# Nanobody variants against a PqqD family protein

The target is a PqqD family protein from the Terrabacteria group, and the binder is a nanobody (VHH).

Target sequence: MKLKSSFVTHNTDAEHVMISVDSQAFSGLVRSNSTAAYIVEMLKAGATESQLVGACLERYEVDELEAQAGVAYVLEMLRAIDALDE

Starting design: EVQLVESGGGLVQPGRSLTLSCAASGFTVSTSNMGWYRQAPGKQRELVALILPLFEIYADSVKGRFTISRDNAKNSIYLQMNSLRPEDTALYYCAKVVNIDSFRPSDEYFYWGQGTQVTVSS

Structure prediction before any mutation:
């Protein structure tokens, strides 16, 4: 799965923003926390759900169940705004 | 029982600001998908802003002008509306969103408040 090229991200230490420039289902601004932004950035190059979970386990002090739930939640939000190429 | 009570609407001049409040009961705001929708006369109810546990989402028409926020201690959400325009005139609804497969309004996947009127006119 991969982030659609119609979605553009902007990340700083203080702010994580994504905008849709051509979404038929959604056109607007998404503001997120740094964890969600990390998952979104990996999706730019493409990743499986297992790869996203593994990356979160390496980066954060979380167990596998927490990582799975967090990744699933981010993917569900991205699908709701039609931001994923699957 | 889920209840949502909006307040803070009113008549304001263009360029002014308003803050809308939504007090929630029957569930915990901090772990819920909450939002503001609006409906102008003769139009469909449309998304204004959503606040999710990890995300804030804004419609293009309000980005940069409106800010959604959450106060977990008061179990409430807010909509700060700056630089108001006549086209922002609408009945504003607080919503709890049960399913995020689509952010389109639905009786099946949404709980709605009664609405608070915002009128932007000279």
């Amino acid at each position: 799965m991969k982030l659609k090229s119609s979605f553009v991200t902007h990340n700083t230490d203080a702010e994580h923003v994504m905008i849709s420039v051509d979404s038929q289902a959604f056109s607007g601004l998404v503001r997120s926390n740094s964890t969600a932004a990390y998952i979104v950035e990996m999706l730019k190059a493409g990743a499986t759900e297992s790869q996203l979970v593994g990356a979160c386990l390496e980066r954060y002090e979380v167990d596998e169940l927490e990582a799975q739930a967090g990744v699933a939640y981010v993917l569900e939000m991205l699908r709701a705004i039609d931001a994923l190429d699957e | 029982e889920v209840q949502l009570v909006e307040s803070g609407g009113g008549l304001v001049q263009p360029g002014r600001s308003l803050t809308l409040s939504c007090a929630a009961s029957g569930f915990t705001v901090s772990t819920s998908n909450m939002g503001w929708y609006r409906q102008a006369p003769g139009k469909q109810r449309e998304l204004v802003a959503l606040i999710l546990p990890l995300f804030e989402i804004y419609a293009d028409s309000v980005k940069g002008r409106f800010t959604i926020s959450r106060d977990n201690a008061k179990n409430s959400i807010y909509l700060q509306m700056n630089s108001l325009r006549p086209e922002d005139t609408a009945l504003y609804y607080c919503a709890k969103v049960v399913n995020i497969d689509s952010f389109r309004p639905s009786d099946e996947y949404f709980y709605w408040g009664q609405g608070t009127q915002v009128t932007v006119s000279s």

Numbering is sequential along each chain, with no antibody scheme applied. All structures and binding effects here are computed and would need experiments to confirm them.

The starting design lays CDR2 along a target strand, with binder L54, E56 and Y58 making backbone hydrogen bonds to target N33, R31 and L29, respectively. Binder F55 sits between that strand and the target's helices, while CDR3 lies against the helix carrying target E76, M77, A80 and I81. Mutations always refer to the binder.

## Round 1: P53R/F103V

Binder P53 in CDR2 rests on target Y73, and binder F103 in CDR3 lies against target A80 and I81. Incorporating P53R/F103V is predicted to boost affinity greatly, and both mutations carry forward.

R53 stays against Y73 and adds a hydrogen bond to it through the backbone, plausibly because replacing proline frees an amide NH. V103 only grazes the target, while binder I100 gains contact with A80. Neither mutation can be credited alone.

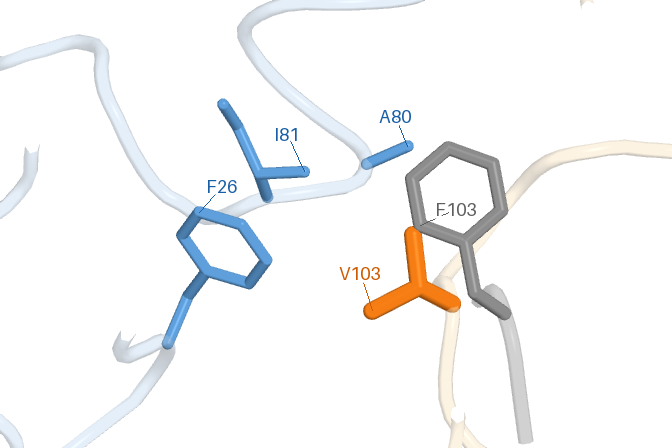
F103V near target F26, A80 and I81, with the old side chain gray, the new one orange and target residues blue. Throughout, dashed lines are the polar contacts of just the one model drawn; the text goes by what most predictions agree on, which may be fewer bonds.

## Round 2: L54M

Binder L54 in CDR2 touches target Y73 and shares a backbone hydrogen bond with target N33. Summary for L54M: a predicted improvement, which carries forward.

M54 keeps that bond and nestles against target N33, T35, A36, Y73 and V74. Unbranched, flexible methionine probably reaches between the helices more easily than leucine.

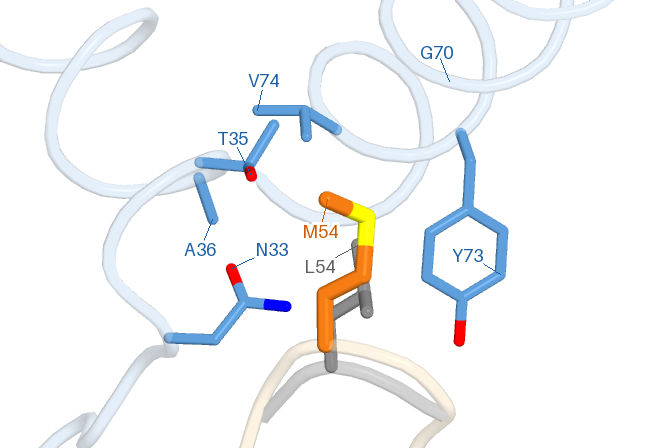
L54M among target N33, T35, A36, Y73 and V74.

## Round 3: L52M

Binder L52 in CDR2 only brushes target Y73 and M77. With L52M, the binder likely ranks alongside the best design so far in predicted binding.

M52 settles against M77, but this contact appears to add little. L52 stays.

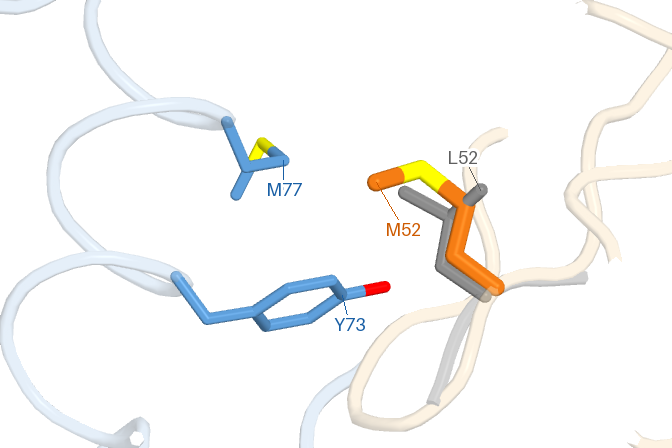
L52M beside target Y73 and M77.

## Round 4: M54S/E56Y

Binder M54 reaches between the target's helices, and binder E56 forms a salt bridge with target R31. Applied to this binder, M54S/E56Y is predicted to be detrimental to binding.

S54 loses the packing and the backbone bond to target N33. Y56 keeps its backbone bond but has no charge to pair with R31. Either loss could outweigh the new contacts of binder V103 with target A80 and I81. Neither mutation is kept.

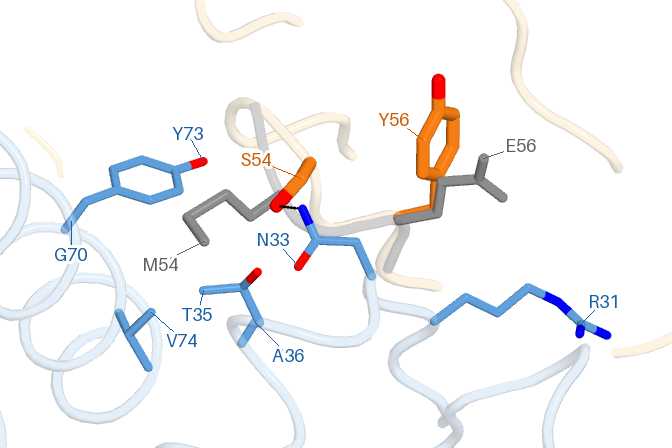
M54S/E56Y with target R31, N33, A36, Y73 and V74.

## Round 5: N33Y

The binder's own N33, in CDR1, hydrogen-bonds to target Y73. Incorporating N33Y is expected to reduce affinity.

Binder Y33 instead contacts and hydrogen-bonds to target E76. The smaller asparagine seems better placed to engage Y73, and it stays.

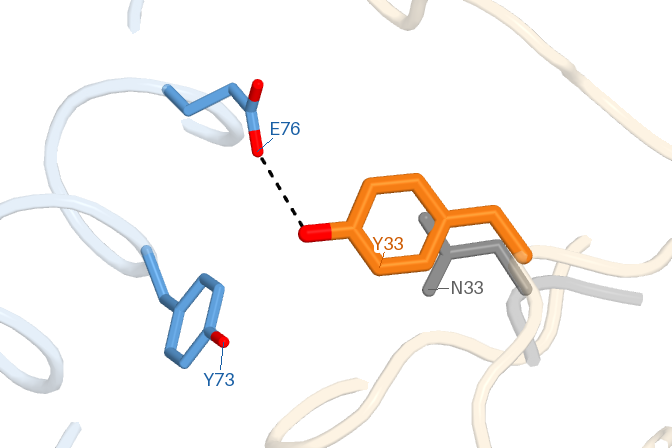
N33Y near target Y73 and E76.

## Round 6: R53F/M54L

Binder R53 and M54 both touch target Y73, with M54 extending to target T35, A36 and V74. Summary for R53F/M54L: a large predicted setback.

The variant has no reliable modelled pose, so its contacts cannot explain the result. Restoring leucine probably gives up the gain of round 2, but the part played by F53 is unknown. Both are dropped.

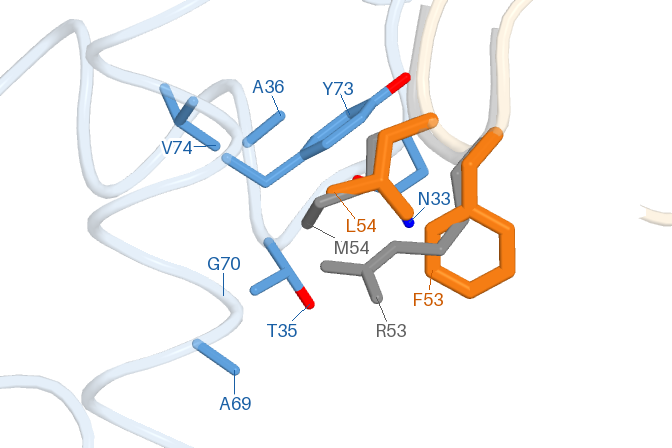
R53F/M54L with target N33, T35, A36, Y73 and V74.

## Round 7: M54G

Binder M54 fills a niche lined by target N33, T35, A36, Y73 and V74. With M54G, predicted binding ranks far below that of the best design so far.

Glycine retains the backbone bond to target N33 but none of the packing, which suggests that the side chain supplies much of this position's value. M54 stays.

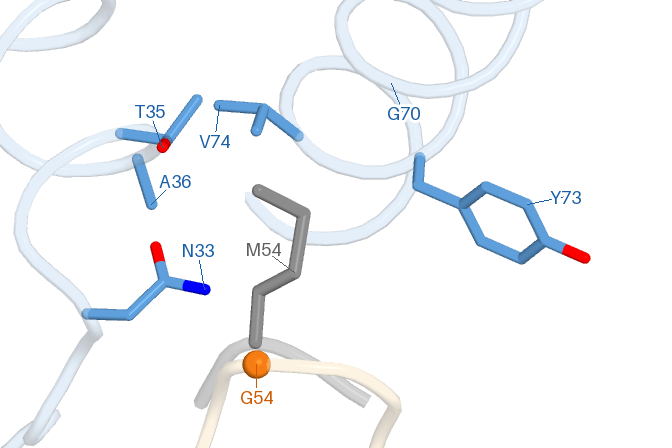
M54G among target N33, T35, A36, Y73 and V74.

## Round 8: I100L

Binder I100 in CDR3 leans on target E76. Applied here, I100L is predicted to be neutral for binding.

L100 also reaches target M77 and A80, but broader coverage of this helix apparently brings no net benefit. I100 stays.

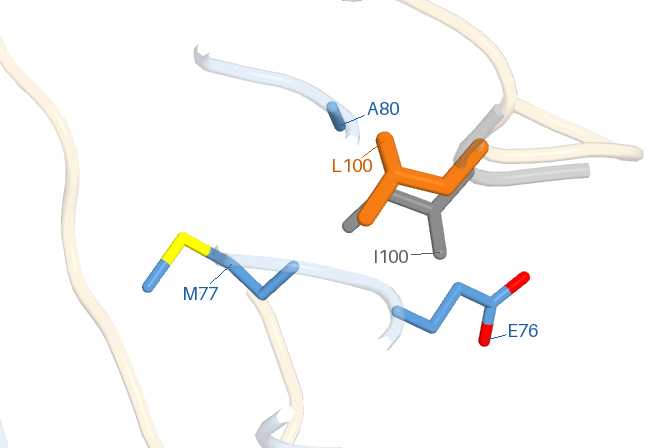
I100L beside target E76, M77 and A80.

## Round 9: E56D

Binder E56 holds target R31 through a backbone hydrogen bond and a salt bridge. Incorporating E56D is predicted to lower affinity.

D56 keeps only the backbone bond. Aspartate has the same charge but is one carbon shorter, probably too short to bridge to R31. E56 stays.

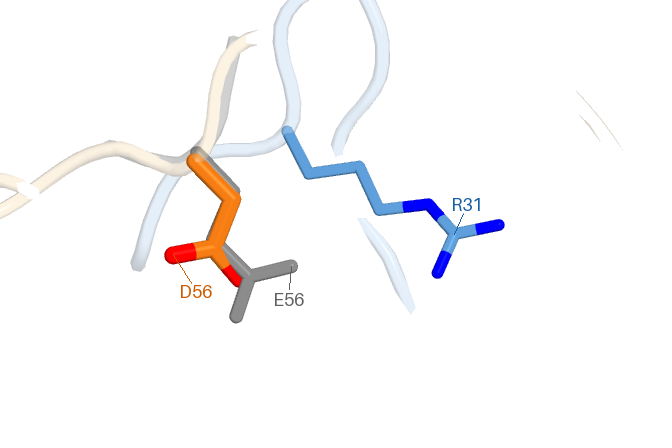
E56D next to target R31.

## Round 10: I57L

Binder I57 in CDR2 covers a hydrophobic patch of target F26, V30 and M77. Summary for I57L: a computed improvement, which joins P53R, L54M and F103V.

L57 keeps F26 and V30 but leaves M77, while binder framework residue L47 now meets F26. Leucine's different branching may let the binder settle more snugly around that ring.

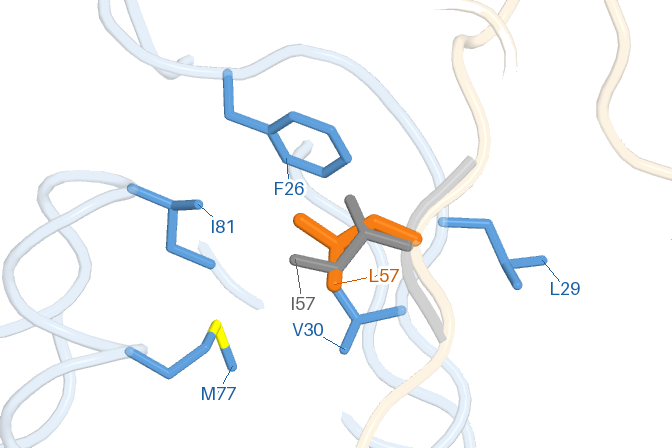
I57L near target F26, V30 and M77.

## Round 11: M54G/Y109N

Binder M54 occupies its niche between the helices, whereas binder Y109 in CDR3 makes no lasting target contact. With M54G/Y109N, the binder is expected to rank below the best design so far.

G54 keeps only its backbone bond, and N109 also lacks a stable contact. Given round 7, the emptied niche is the likely cause. Neither mutation is kept.

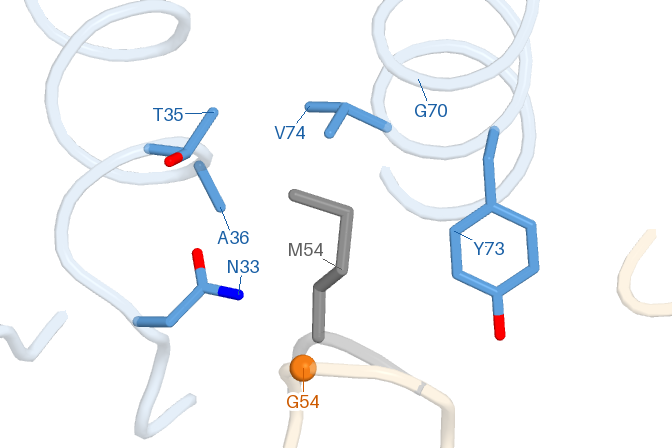
M54G with target N33, T35, A36, Y73 and V74.

## Round 12: V103L

Binder V103 skims target A25, F26 and I81. In this binder, V103L is predicted to be neutral for binding.

L103 still only grazes F26 and I81, so the extra carbon probably buries little surface. V103 stays.

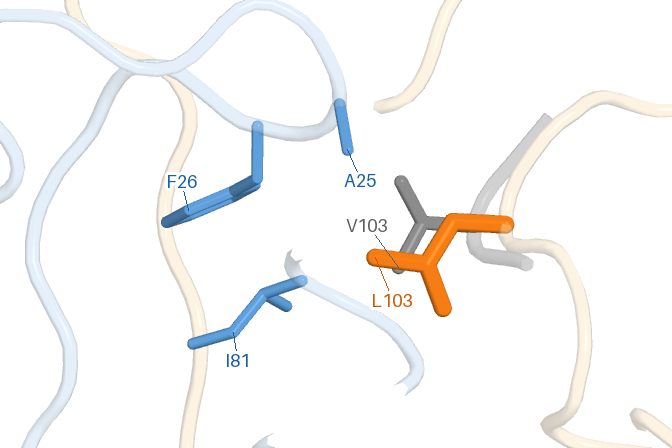
V103L near target A25, F26 and I81.

## Round 13: M54F

Binder M54 spans from target N33, T35 and A36 to target Y73 and V74. Incorporating M54F is expected to weaken binding.

F54 keeps the backbone bond and picks up target G70, but loses T35 and A36. A rigid ring seems less able to follow the niche's shape. M54 stays.

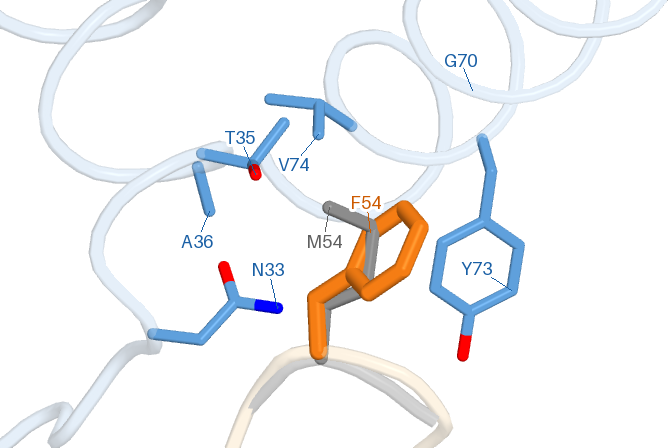
M54F among target N33, T35, A36, G70, Y73 and V74.

## Round 14: M54G

Binder M54 makes the same contacts as in round 7, and glycine is now tried alone in the design carrying L57. Summary for M54G: a large predicted setback.

The backbone bond survives, but the niche empties and binder F55 loses target Y73. Methionine may therefore also help seat its neighbour, and it stays. The contacts do not clearly explain why the drop in round 11 is milder.

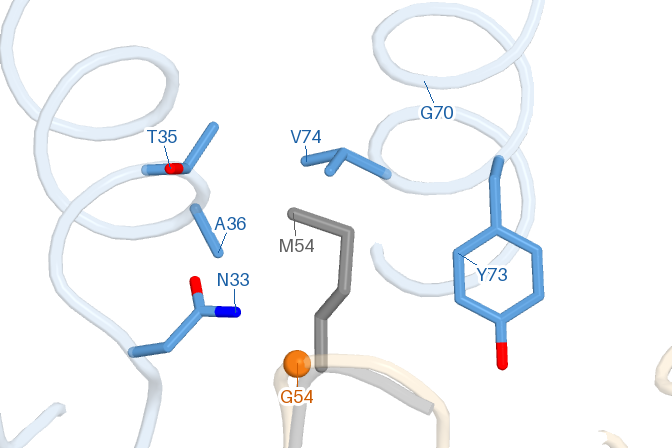
M54G beside target N33, T35, A36, Y73 and V74.

## Round 15: F55R

Binder F55 in CDR2 is surrounded by target V30, S32, A36, Y73, V74 and M77. With F55R, predicted binding falls far below that of the best design so far.

No dependable pose emerges. The likely difficulty is burying a charge in this mostly nonpolar pocket. F55 stays.

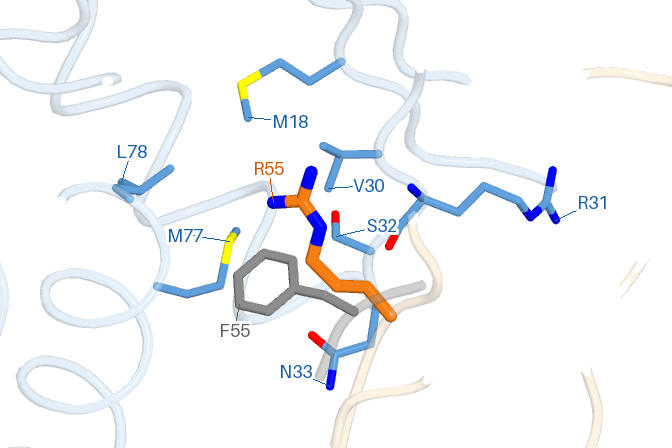
F55R laid onto the earlier design's pose, near target V30, S32, M77 and L78.

## Round 16: E56R/D101L

Binder E56 pairs with target R31, while binder D101 in CDR3 sits near the similarly negative target E76. Applied to this binder, E56R/D101L is predicted to be strongly detrimental to binding.

The binder shifts position, leaving R56 without a stable partner and placing L101 against target V30 and M77. Repulsion between R56 and R31 is a plausible cause, though the mutations' effects cannot be separated. Both are dropped.

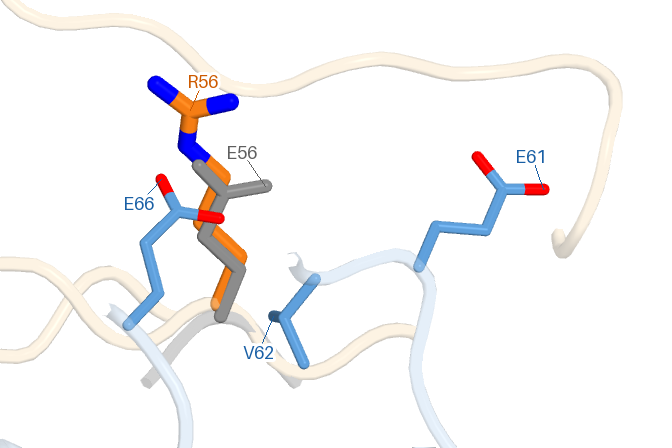
E56R with the old binder laid onto the new pose, near target E61, V62 and E66.

## Round 17: P105S

Binder P105 in CDR3 has no persistent contact with the target. Incorporating P105S is predicted to leave affinity about the same.

S105 has none either, although binder V103 now rests on target I81. The loop seems to tolerate losing proline's rigidity. P105 stays.

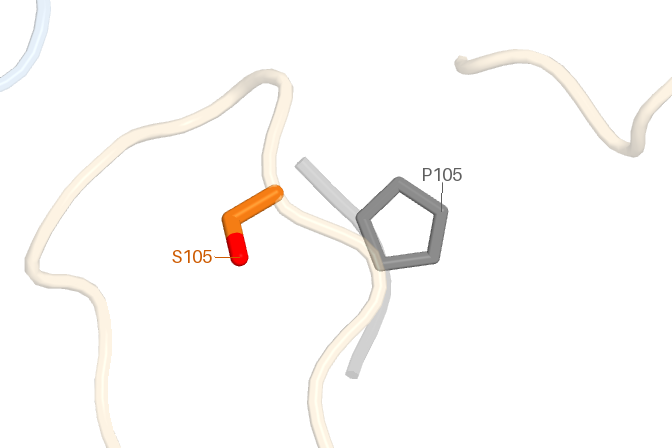
P105S, with no target residue close enough to be drawn.

## Round 18: R53I/Y58D

Binder R53 engages target Y73, and binder Y58 lies against target R31 while its backbone bonds to target L29. Summary for R53I/Y58D: a large computed setback.

I53 preserves the Y73 contacts, and D58 keeps its backbone bond but loses R31 despite their opposite charges. Lost aromatic packing is a plausible reason, although neither mutation is tested alone. Neither is kept.

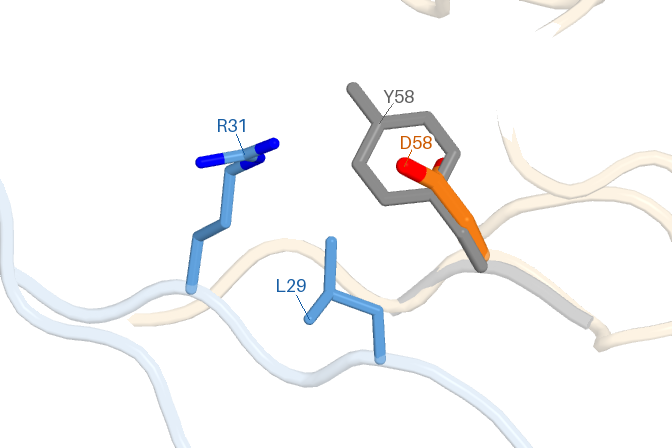
Y58D beside target L29 and R31.

## Round 19: F55M

Binder F55 fills the pocket between the target's strand and helices. With F55M, the binder is predicted to rank below the best design so far.

M55 keeps target V30, S32 and M77 and reaches L78, but loses A36, Y73 and V74. The pocket appears to need the ring's breadth as well as its hydrophobicity. F55 stays.

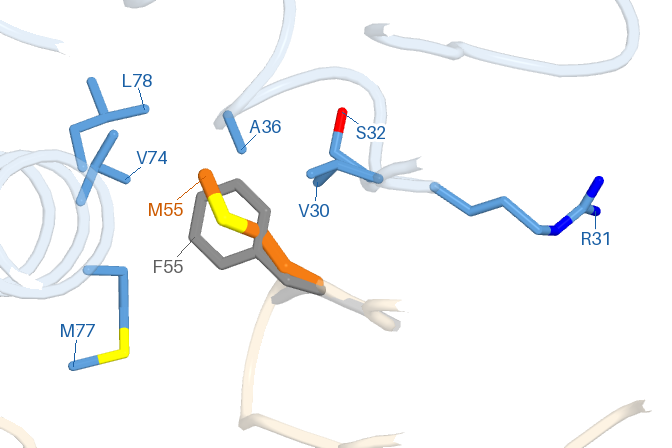
F55M among target V30, S32, A36, V74, M77 and L78.

## The best design and what the target wants

The best design overall comes from round 10 and carries P53R/L54M/I57L/F103V. It is predicted to bind far better than the start, with a confidently modelled interface.

Final design: EVQLVESGGGLVQPGRSLTLSCAASGFTVSTSNMGWYRQAPGKQRELVALILRMFELYADSVKGRFTISRDNAKNSIYLQMNSLRPEDTALYYCAKVVNIDSVRPSDEYFYWGQGTQVTVSS

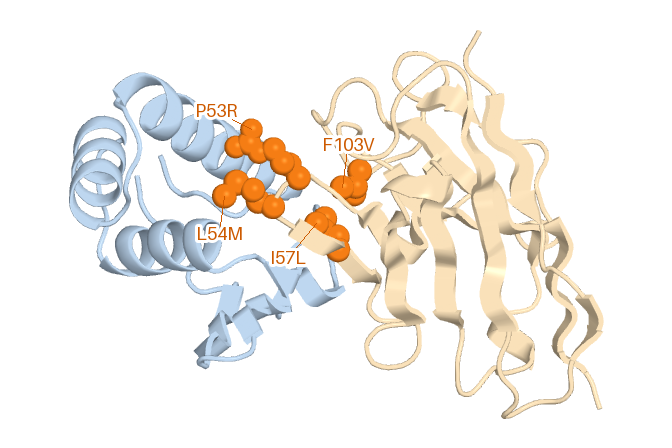
The final complex, with the target pale blue, the binder pale orange and side chains that differ from the start as orange spheres.

The predictions favor a CDR2 that pairs its backbone with the target strand and fills the adjoining hollows with well-shaped nonpolar side chains. Among the binder residues tried, that means flexible methionine at 54, aromatic phenylalanine at 55 and leucine at 57. They also favor glutamate at 56, long enough to bridge to target R31, and asparagine at binder position 33 to hydrogen-bond to target Y73. Binder R53, Y58 and V103 belong to the favored design, though their advantage rests on paired mutations. The single changes at binder positions 52, 100, 103 and 105 make little predicted difference.

The predictions argue against a small, branched or rigid side chain at binder position 54, a charged or slender one at 55, and anything at 56 that gives up the salt bridge.